The target is a Tox-ART-HYD1 domain-containing protein from Gammaproteobacteria.

Target sequence: MSCTRVRHYTNRKGSTAIKESGMIKAQDNNRFYVELANKKPLNQLEAETKYRIKEGRGRDYVETDVPTELLEWKVNPAYHTKELTVKGDVFLKNPEIIQRK

Starting nanobody, numbered sequentially rather than by an antibody scheme: QVQLAETGGGLVQPGGARTLSCAASESVSSIDWIGWYRQAPGKPRELVAEITSRGRTNYGDSLKGRFTISRDNAANTVNLQMNNLAPEDTALYYCNALYNDRSSRKDYWGQGTQVTVSS

In silico complex, binder last:
């Protein structure tokens, strides 16, 4: 099974819940949003601005291996931006959970 | 459901100034990101300026310095001050409101207001 390492930004409540459950749960569209973990993580402000997420939701991040077949780039036609998503809930594999000050 | 209404568009001479206003049906301070996009004919919609619920701003790459976004909580509006306008600023200007947390992502658009810069 081919895997890809991804990074998911979240708040402290979210990173704690992920740590406790051992999984990342999909949002109500049956996907969660990630970036490839092939570059330096963004700081909180950078992540919140780049991905237009609610303030506080870029504080922490979780890196994990996910099955490559669950990845899908989605283009938002209103903004002409590409967004990387993972389909469904995913159990953590080789995780790194970073809770930032 | 958020309703957005833009005002303040119109014809303006090069070098002129104009303020656009976006009135929202929900508290502007409760919206995760609210701001302005623009679209010129034949071009993709692009970010102009946006502001968070806590007041942090972000500007499009080519627009910083001439345009200023502000929030008026008493009037419940988000305003775009545009200075030193040029013909390339001619576009339909849209207000956008985005809620984006871990649970859902929902965005809303106004109908747009036309700004035309011509001599």
């Amino acid at each position: 099974m081919s895997c890809t390492r991804v990074r998911h930004y979240t708040n402290r409540k979210g990173s704690t819940a992920i740590k406790e459950s051992g999984m990342i749960k999909a949002q109500d569209n049956n996907r969660f949003y990630v970036e490839l973990a092939n570059k330096k993580p963004l700081n909180q402000l950078e992540a919140e601005t780049k991905y237009r997420i609610k303030e506080g939701r870029g504080r922490d991040y979780v890196e994990t291996d996910v099955p490559t077949e669950l990845l899908e780039w989605k283009v938002n036609p209103a903004y002409h931006t590409k967004e990387l998503t993972v389909k469904g809930d995913v159990f953590l594999k080789n995780p790194e959970i970073i809770q930032r000050k | 459901q958020v309703q957005l209404a833009e005002t303040g568009g119109g014809l303006v001479q090069p070098g002129g100034a104009r303020t656009l206003s976006c009135a929202a049906s929900e508290s502007v301070s409760s919206i995760d990101w609210i701001g302005w996009y623009r679209q010129a004919p034949g071009k993709p919609r692009e970010l102009v300026a946006e502001i968070t619920s806590r007041g942090r701003t972000n500007y499009g790459d080519s627009l910083k310095g001439r345009f200023t976004i502000s929030r008026d909580n008493a009037a419940n509006t988000v305003n775009l001050q545009m200075n030193n306008l040029a013909p390339e600023d001619t576009a339909l200007y849209y207000c956008n409101a985005l809620y984006n947390d871990r649970s859902s992502r929902k965005d809303y658009w106004g109908q747009g207001t036309q700004v035309t810069v011509s001599s």

Every structure and every mutation's effect described here is predicted by computer, not measured.

## Design 1

Problem: The binder takes tyrosine in place of Asn96, Leu98 and Asp107, and arginine in place of Asn100. These CDR3 residues collectively contact target Tyr51 through Lys54 and Tyr79. Would it be predicted to bind better or worse than the parent sequence, meaning the best version so far?

Solution: Far worse, so the parent sequence stays. No reliable binding pose emerges. Four larger side chains may crowd the surface around target Arg52.

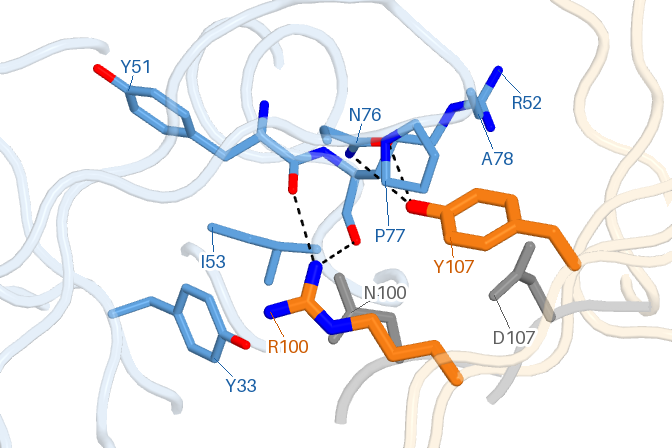
Arginine in place of Asn100 and tyrosine in place of Asp107 near target Tyr51, Arg52 and Ala78, with old side chains gray, new ones orange and target residues blue. The close-ups each come from a single predicted structure, whose polar contacts are dashed; a bond that most other predictions lack is treated as absent in the text.

## Design 2

Problem: Imagine only glutamate in place of the binder's Leu98, which rests against target Arg52. How would affinity compare?

Solution: Predicted affinity is much lower, and the binder's placement becomes uncertain. An opposite charge looks inviting, but arginine also offers a hydrocarbon stem, which leucine probably covers better.

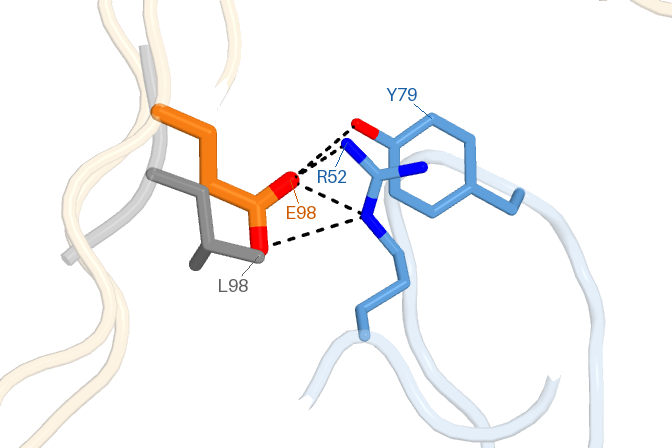
Glutamate in place of Leu98, with target Arg52 and Tyr79.

## Design 3

Problem: Take glutamate in place of Asp32, histidine in place of Trp33, lysine in place of Arg56 and serine in place of Asp107. In order, the originals contact target Lys54; Thr49, Arg52 and Ile53; Leu45, Glu48, Thr49 and Glu55; and Tyr79. Does this favor binding?

Solution: The prediction strongly disfavors it and offers no dependable complex. Even conservative swaps alter reach, and histidine covers less surface than tryptophan, though no single cause is isolated.

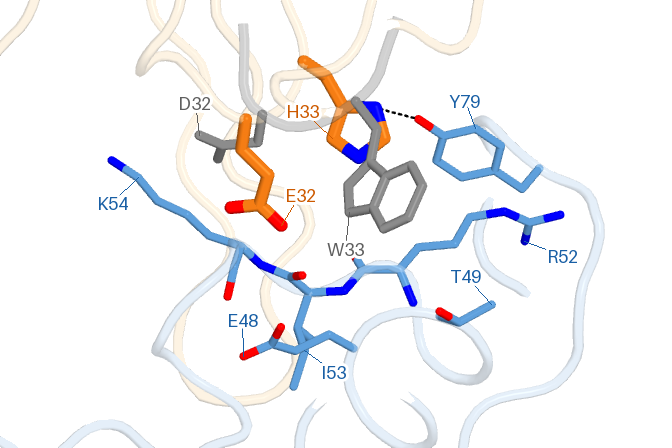
Histidine in place of Trp33 and glutamate in place of Asp32, near target Thr49, Arg52 and Lys54.

## Design 4

Problem: The binder's Glu50 forms a salt bridge with target Arg52, Ser53 hydrogen-bonds to target Glu55, and Ser104 grazes target Gln27 and Asp28. Claim: tyrosine, lysine and histidine in their respective places improve binding. Agree or disagree?

Solution: Disagree; modelled binding is far worse, with no trustworthy pose. Losing the charge partner for target Arg52 is one plausible cause.

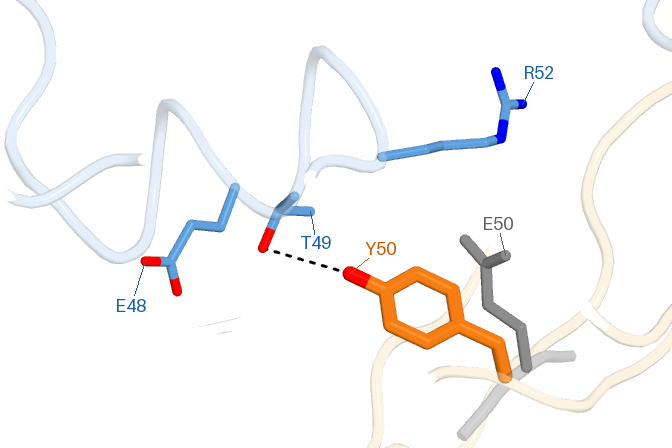
Tyrosine in place of Glu50, near target Glu48, Thr49 and Arg52.

## Design 5

Problem: The binder's Arg105 forms a salt bridge with target Glu83. Hypothetically, would lysine in its place make binding worse or better?

Solution: Better, by prediction, and this becomes the parent sequence. Lys105 keeps the bridge and also packs against target Tyr33, while binder Arg45 gains contact with target Ala78. The slimmer side chain may fit more neatly while supplying the same charge.

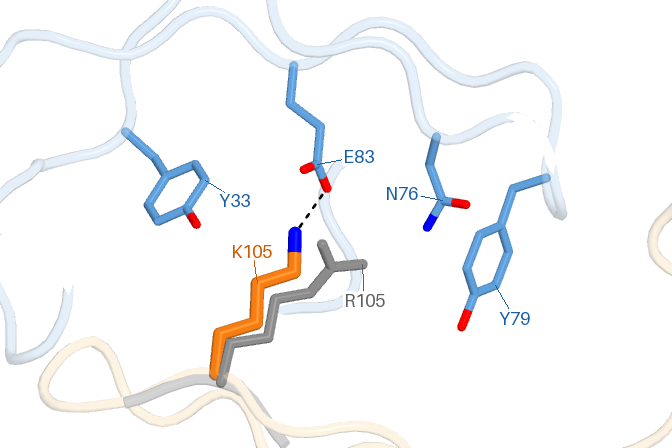
Lysine in place of Arg105, with target Tyr33 and Glu83.

## Design 6

Problem: Picture aspartate in place of the binder's Ser104, which only brushes target Gln27 and Asp28. Would affinity rise or fall?

Solution: It is predicted to fall. Asp104 lies near the like charge of target Asp28, and binder contacts with target Asp28, Lys54 and Ala78 disappear. With the loop arranged this way, repulsion probably goes uncompensated.

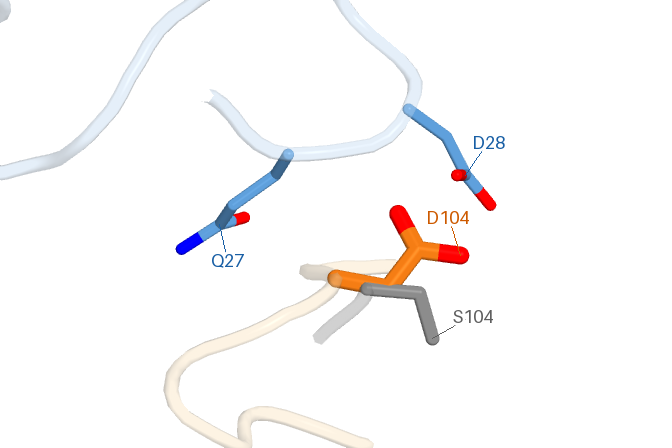
Aspartate in place of Ser104, with target Gln27 and Asp28.

## Design 7

Problem: Consider arginine in place of Asp32, glycine in place of Arg102 and lysine in place of Ser104. The first pairs with target Lys54, the second lies against target Ile53 and Arg57, and the third skims target Gln27 and Asp28. Is binding favored?

Solution: It is heavily disfavored in the model, which cannot place the binder reliably. Arg32 could repel target Lys54, and glycine could loosen CDR3.

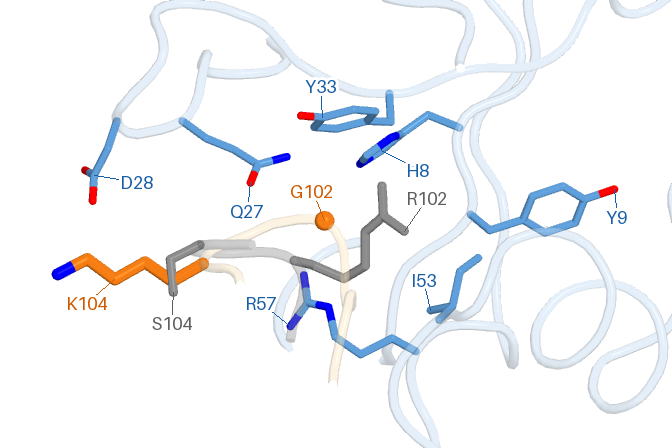
Glycine in place of Arg102 and lysine in place of Ser104, near target Asp28, Ile53 and Arg57.

## Design 8

Problem: This design has lysine in place of Trp33, asparagine in place of Arg54, glutamate in place of Asp101 and leucine in place of Lys105. Respectively, the originals touch target Thr49, Arg52 and Ile53; Glu55; Lys54 and Arg57; and Tyr33 and Glu83. Claim: it binds better. Agree?

Solution: Disagree; it is expected to bind far worse, and its pose is unresolved. Removing both an aromatic packing surface and the bridge to target Glu83 may be too costly.

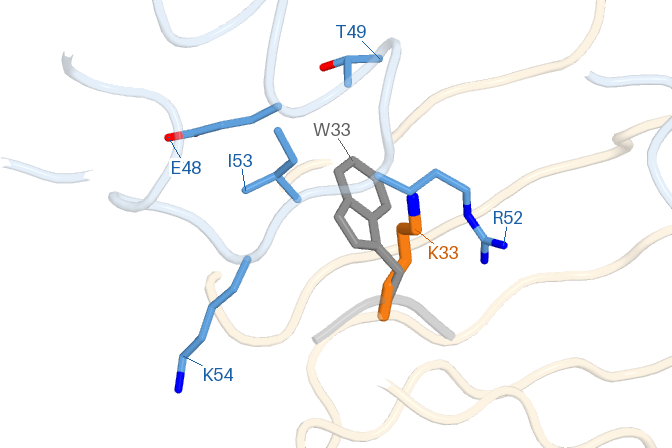
Lysine in place of Trp33, laid onto the parent sequence's pose near target Thr49, Arg52 and Ile53.

## Design 9

Problem: Binder Asn100 contacts target Tyr51 through Lys54, Asp101 contacts target Lys54 and Arg57, and Lys105 contacts target Tyr33 and Glu83. Would tyrosine, glutamine and valine in their respective places help or hurt?

Solution: They are predicted to hurt badly, leaving no credible complex. Tyrosine may not fit where asparagine bonds to the target's backbone, and valine cannot form a salt bridge.

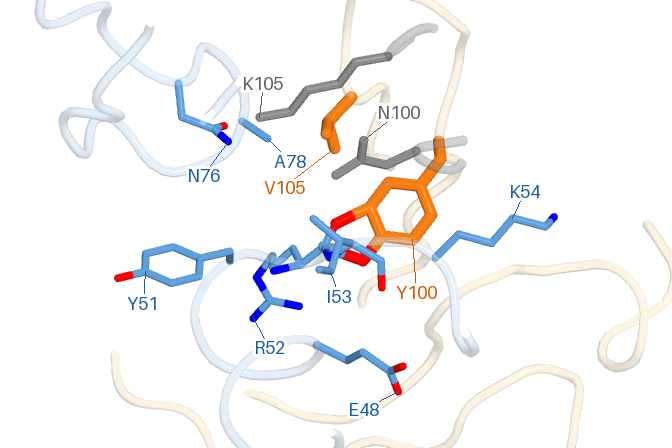
Tyrosine in place of Asn100 and valine in place of Lys105, near target Tyr51, Arg52 and Ala78.

## Design 10

Problem: Imagine isoleucine in place of Asp32, serine in place of Glu50, threonine in place of Ser53 and glutamine in place of Asn96. The two acids pair with target Lys54 and Arg52, Ser53 grazes target Glu55, and Asn96 hydrogen-bonds to target Arg52 and Tyr79. How would affinity compare?

Solution: Computed affinity is much lower, with no settled pose. Giving up two salt bridges at once is a likely contributor.

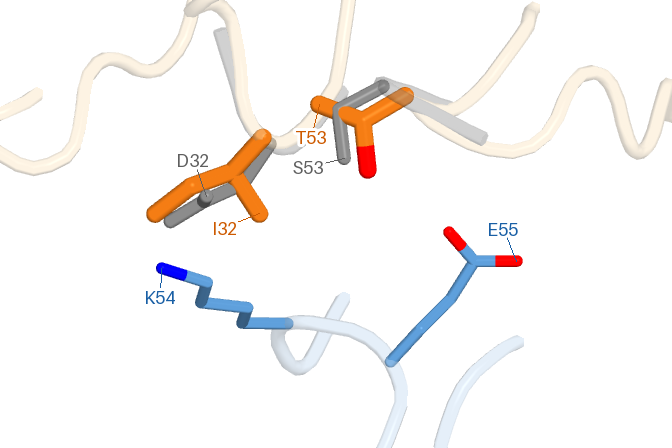
Isoleucine in place of Asp32 and threonine in place of Ser53, laid onto the parent sequence's pose by target Lys54 and Glu55.

## Design 11

Problem: Take asparagine in place of Asp101, aspartate in place of Ser103 and isoleucine in place of Ser104. Asp101 contacts target Lys54 and Arg57, Ser103 bonds backbone to backbone with target Asp28, and Ser104 lightly touches target Gln27 and Asp28. Does this favor binding or disfavor it?

Solution: The prediction favors it, and all three mutations enter the parent sequence. Binder Asn100, Asn101 and Ile104 now hydrogen-bond to target Gln27. Ile104 also packs against target Asp28, which keeps its bond to binder position 103 and gains one from the Lys105 backbone. Together the mutations seem to seat CDR3 more closely on this target loop.

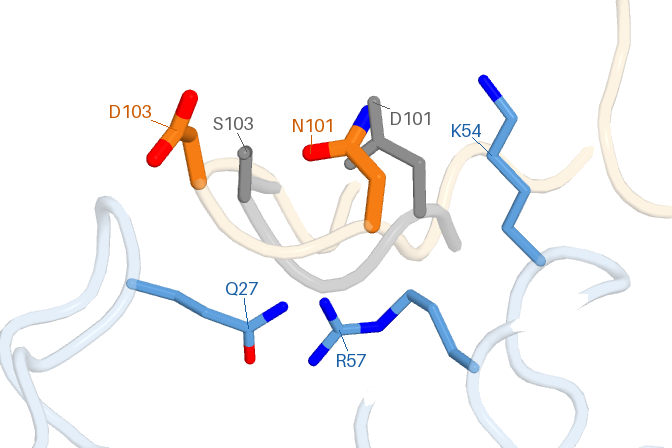
Asparagine in place of Asp101 and aspartate in place of Ser103, with target Gln27, Lys54 and Arg57.

## Design 12

Problem: Now try aspartate in place of both Asn101 and Ile104, and tryptophan in place of Arg102. Asn101 contacts target Gln27 and Lys54, Ile104 contacts target Gln27 and Asp28, and Arg102 makes only glancing contacts. Claim: binding improves. Agree?

Solution: Disagree; predicted binding is far worse. Trp102 nestles among target His8, Tyr9, Tyr33, Val34, Tyr51 and Ile53, but hydrogen bonds to target Gln27 and Asp28 are lost. Binder aspartates at 101, 103 and 104 may concentrate too much negative charge near target Asp28.

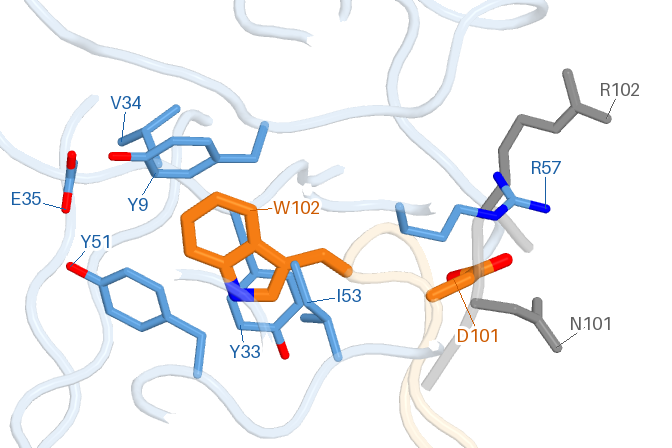
Tryptophan in place of Arg102 and aspartate in place of Asn101 near target Tyr9, Tyr33 and Arg57, with the parent laid onto the new pose.

## Design 13

Problem: Suppose we put arginine in place of Ser53, aspartate in place of Asn96, proline in place of Leu98 and histidine in place of Asn100. Ser53 skims target Glu55, while the other three all touch target Arg52, among other residues. Better or worse?

Solution: Far worse in the model, with no convincing pose. Three partners of target Arg52 change together, and proline may distort CDR3.

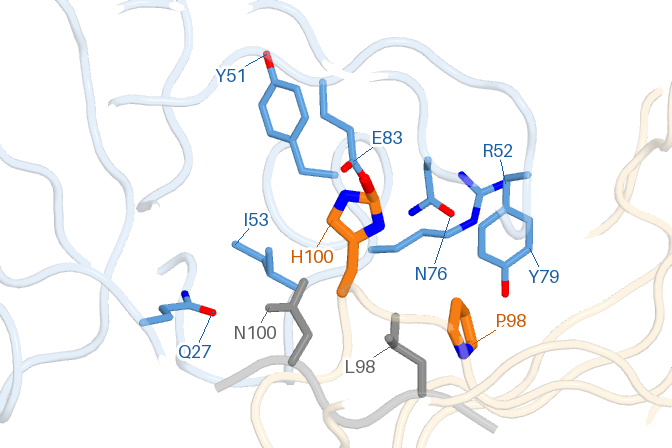
Histidine in place of Asn100 and proline in place of Leu98, near target Tyr51, Arg52 and Tyr79.

## Design 14

Problem: Picture proline in place of both Glu50 and Asp103, and leucine in place of Asn100. Glu50 pairs with target Arg52, Asp103 bonds to the backbone of target Asp28, and Asn100 contacts target Gln27 and Tyr51 through Lys54. How would affinity compare?

Solution: Expected affinity is much lower, and the docking is unreliable. Proline lacks a backbone hydrogen to donate, and leucine's side chain cannot hydrogen-bond, so several polar links are probably lost.

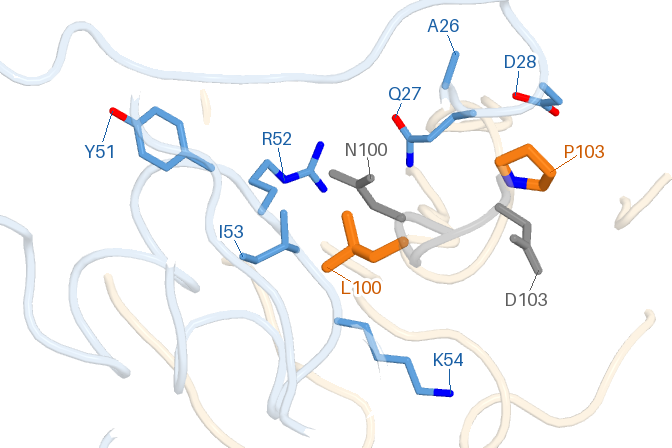
Leucine in place of Asn100 and proline in place of Asp103, laid onto the parent sequence's pose near target Gln27, Asp28 and Arg52.

## Design 15

Problem: The binder's Asn58, in CDR2, rests on target Thr49. Does arginine in its place favor binding?

Solution: It is predicted to disfavor it. Arg58 still touches target Thr49 but brings positive charge close to target Arg52. Despite new contacts elsewhere, binder Arg56 loses its bridge to target Glu48, and two hydrogen bonds to target Gln27 vanish. Repulsion may be shifting the interface.

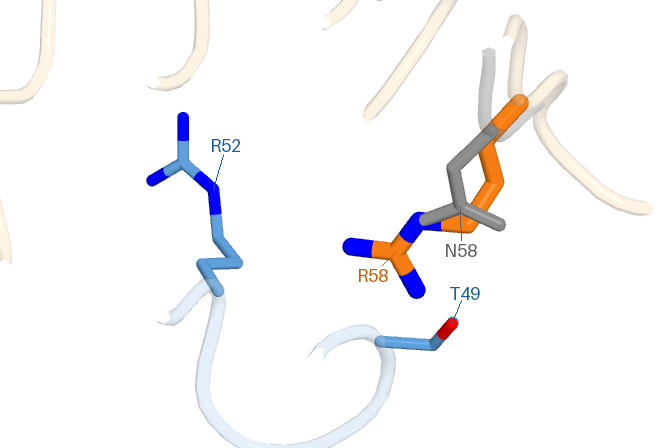
Arginine in place of Asn58, with target Thr49 and Arg52.

## Design 16

Problem: The binder's Asp32, in CDR1, now simply packs against target Lys54. Claim: tyrosine in its place makes a better binder. Agree?

Solution: Disagree; this one mutation makes computed binding far worse and leaves the pose in doubt. A small acidic residue may suit this lysine even without a direct salt bridge.

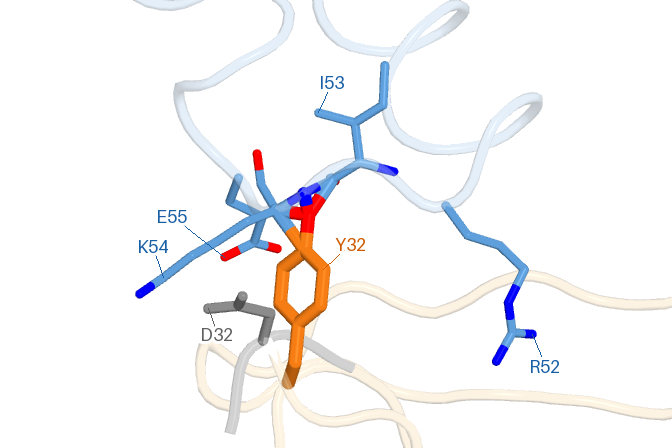
Tyrosine in place of Asp32, near target Ile53, Lys54 and Glu55.

## Design 17

Problem: Consider glutamine in place of Asp32 and serine in place of both Trp33 and Arg56. Asp32 touches target Lys54; Trp33 touches target Thr49, Arg52 and Ile53; Arg56 packs on target Leu45 and bridges target Glu48 and Glu55. Would binding be worse or better?

Solution: Much worse, the prediction says, with no dependable arrangement. Serine is presumably too short to replace either large side chain against the target's helix.

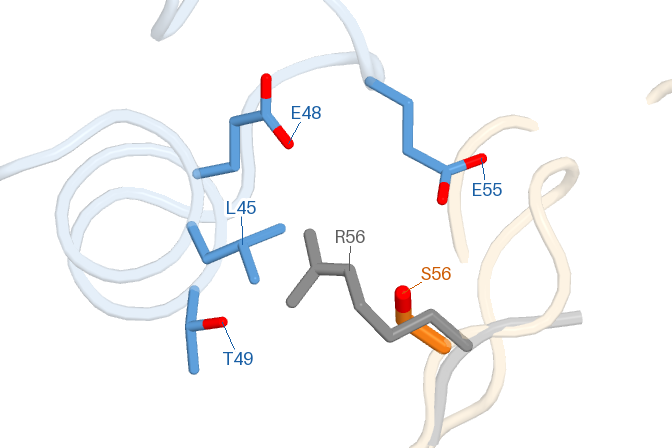
Serine in place of Arg56, laid onto the parent sequence's pose near target Leu45, Glu48 and Glu55.

## Design 18

Problem: Imagine asparagine in place of both Ser53 and Arg54, and alanine in place of Asn101. Ser53 grazes target Glu55, Arg54 packs and hydrogen-bonds there, and Asn101 contacts target Gln27 and Lys54. How would affinity compare?

Solution: Modelled affinity is far lower, without a reliable pose. Removing positive charge near target Glu55 may matter, but the contacts do not settle the cause.

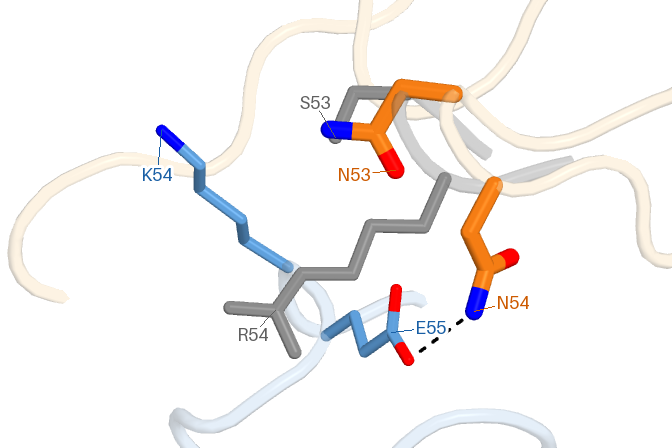
Asparagine in place of Arg54 and Ser53, with target Lys54 and Glu55.

## Design 19

Problem: Take tryptophan in place of Arg102, serine in place of Asp103, aspartate in place of Ile104 and tyrosine in place of Lys106. Asp103 bonds to target Asp28, Ile104 contacts target Gln27 and Asp28, and the other two hardly touch the target. Is binding favored or disfavored?

Solution: Favored, by prediction, and all four mutations are kept. Trp102 packs among target His8, Tyr9, Tyr33, Val34, Tyr51 and Ile53, adding a backbone hydrogen bond to target Tyr33. Ser103 rests on target Gln27, while Tyr106 remains peripheral. Asp104 is still near target Asp28, but now hydrogen-bonds to its backbone and to target Asn29.

Design 12 also has Trp102 and Asp104, so those two alone do not ensure a gain. Neutral residues at binder positions 101 and 103 may let this loop accommodate both.

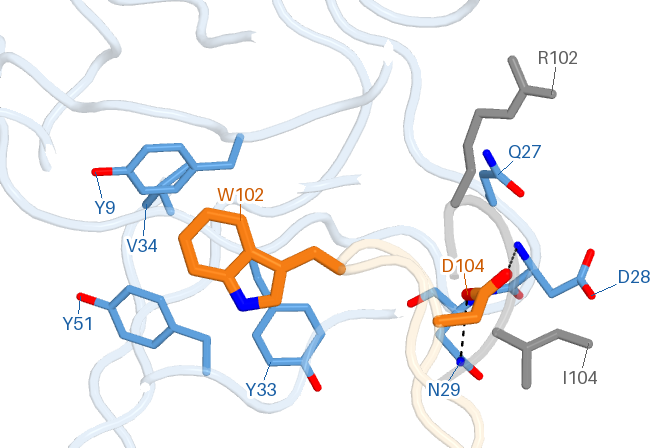
Tryptophan in place of Arg102 and aspartate in place of Ile104 near target Tyr9, Asp28, Asn29 and Tyr33, with the parent laid onto the new pose.

## What the predictions favor

Design 19 is the best overall, with a confidently modelled interface and predicted binding far better than the start.

Its sequence: QVQLAETGGGLVQPGGARTLSCAASESVSSIDWIGWYRQAPGKPRELVAEITSRGRTNYGDSLKGRFTISRDNAANTVNLQMNNLAPEDTALYYCNALYNNWSDKYDYWGQGTQVTVSS

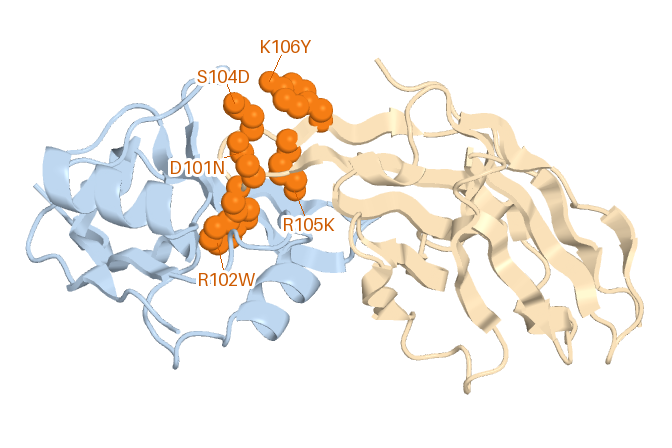
The whole final complex, with the target pale blue, the binder pale orange and side chains that differ from the start as orange spheres.

The predictions favor surrounding target Arg52 with varied chemistry: an acid at binder position 50, packing from Trp33, Tyr37 and Leu98, and hydrogen bonds from Asn96 and Asn100. They also favor keeping Asp32 beside target Lys54, Arg56 between target Glu48 and Glu55, Thr52 and Arg54 against target Glu55, and Asp107 and Trp109 against target Tyr79. Most of these positions are either changed only in groups or left untested, so their individual importance is uncertain.

The predicted gains all come from binder positions 101 to 106. Lysine at 105 suits target Glu83 and Tyr33. Tryptophan at 102 fills the largely aromatic patch around target Tyr9, Tyr33 and Tyr51, and aspartate at 104 appears acceptable when it finds hydrogen bonds and has neutral neighbors.

The predictions argue against glutamate at binder position 98, tyrosine at 32, arginine at 58, clustered acids near target Asp28, and replacing several established contacts at once.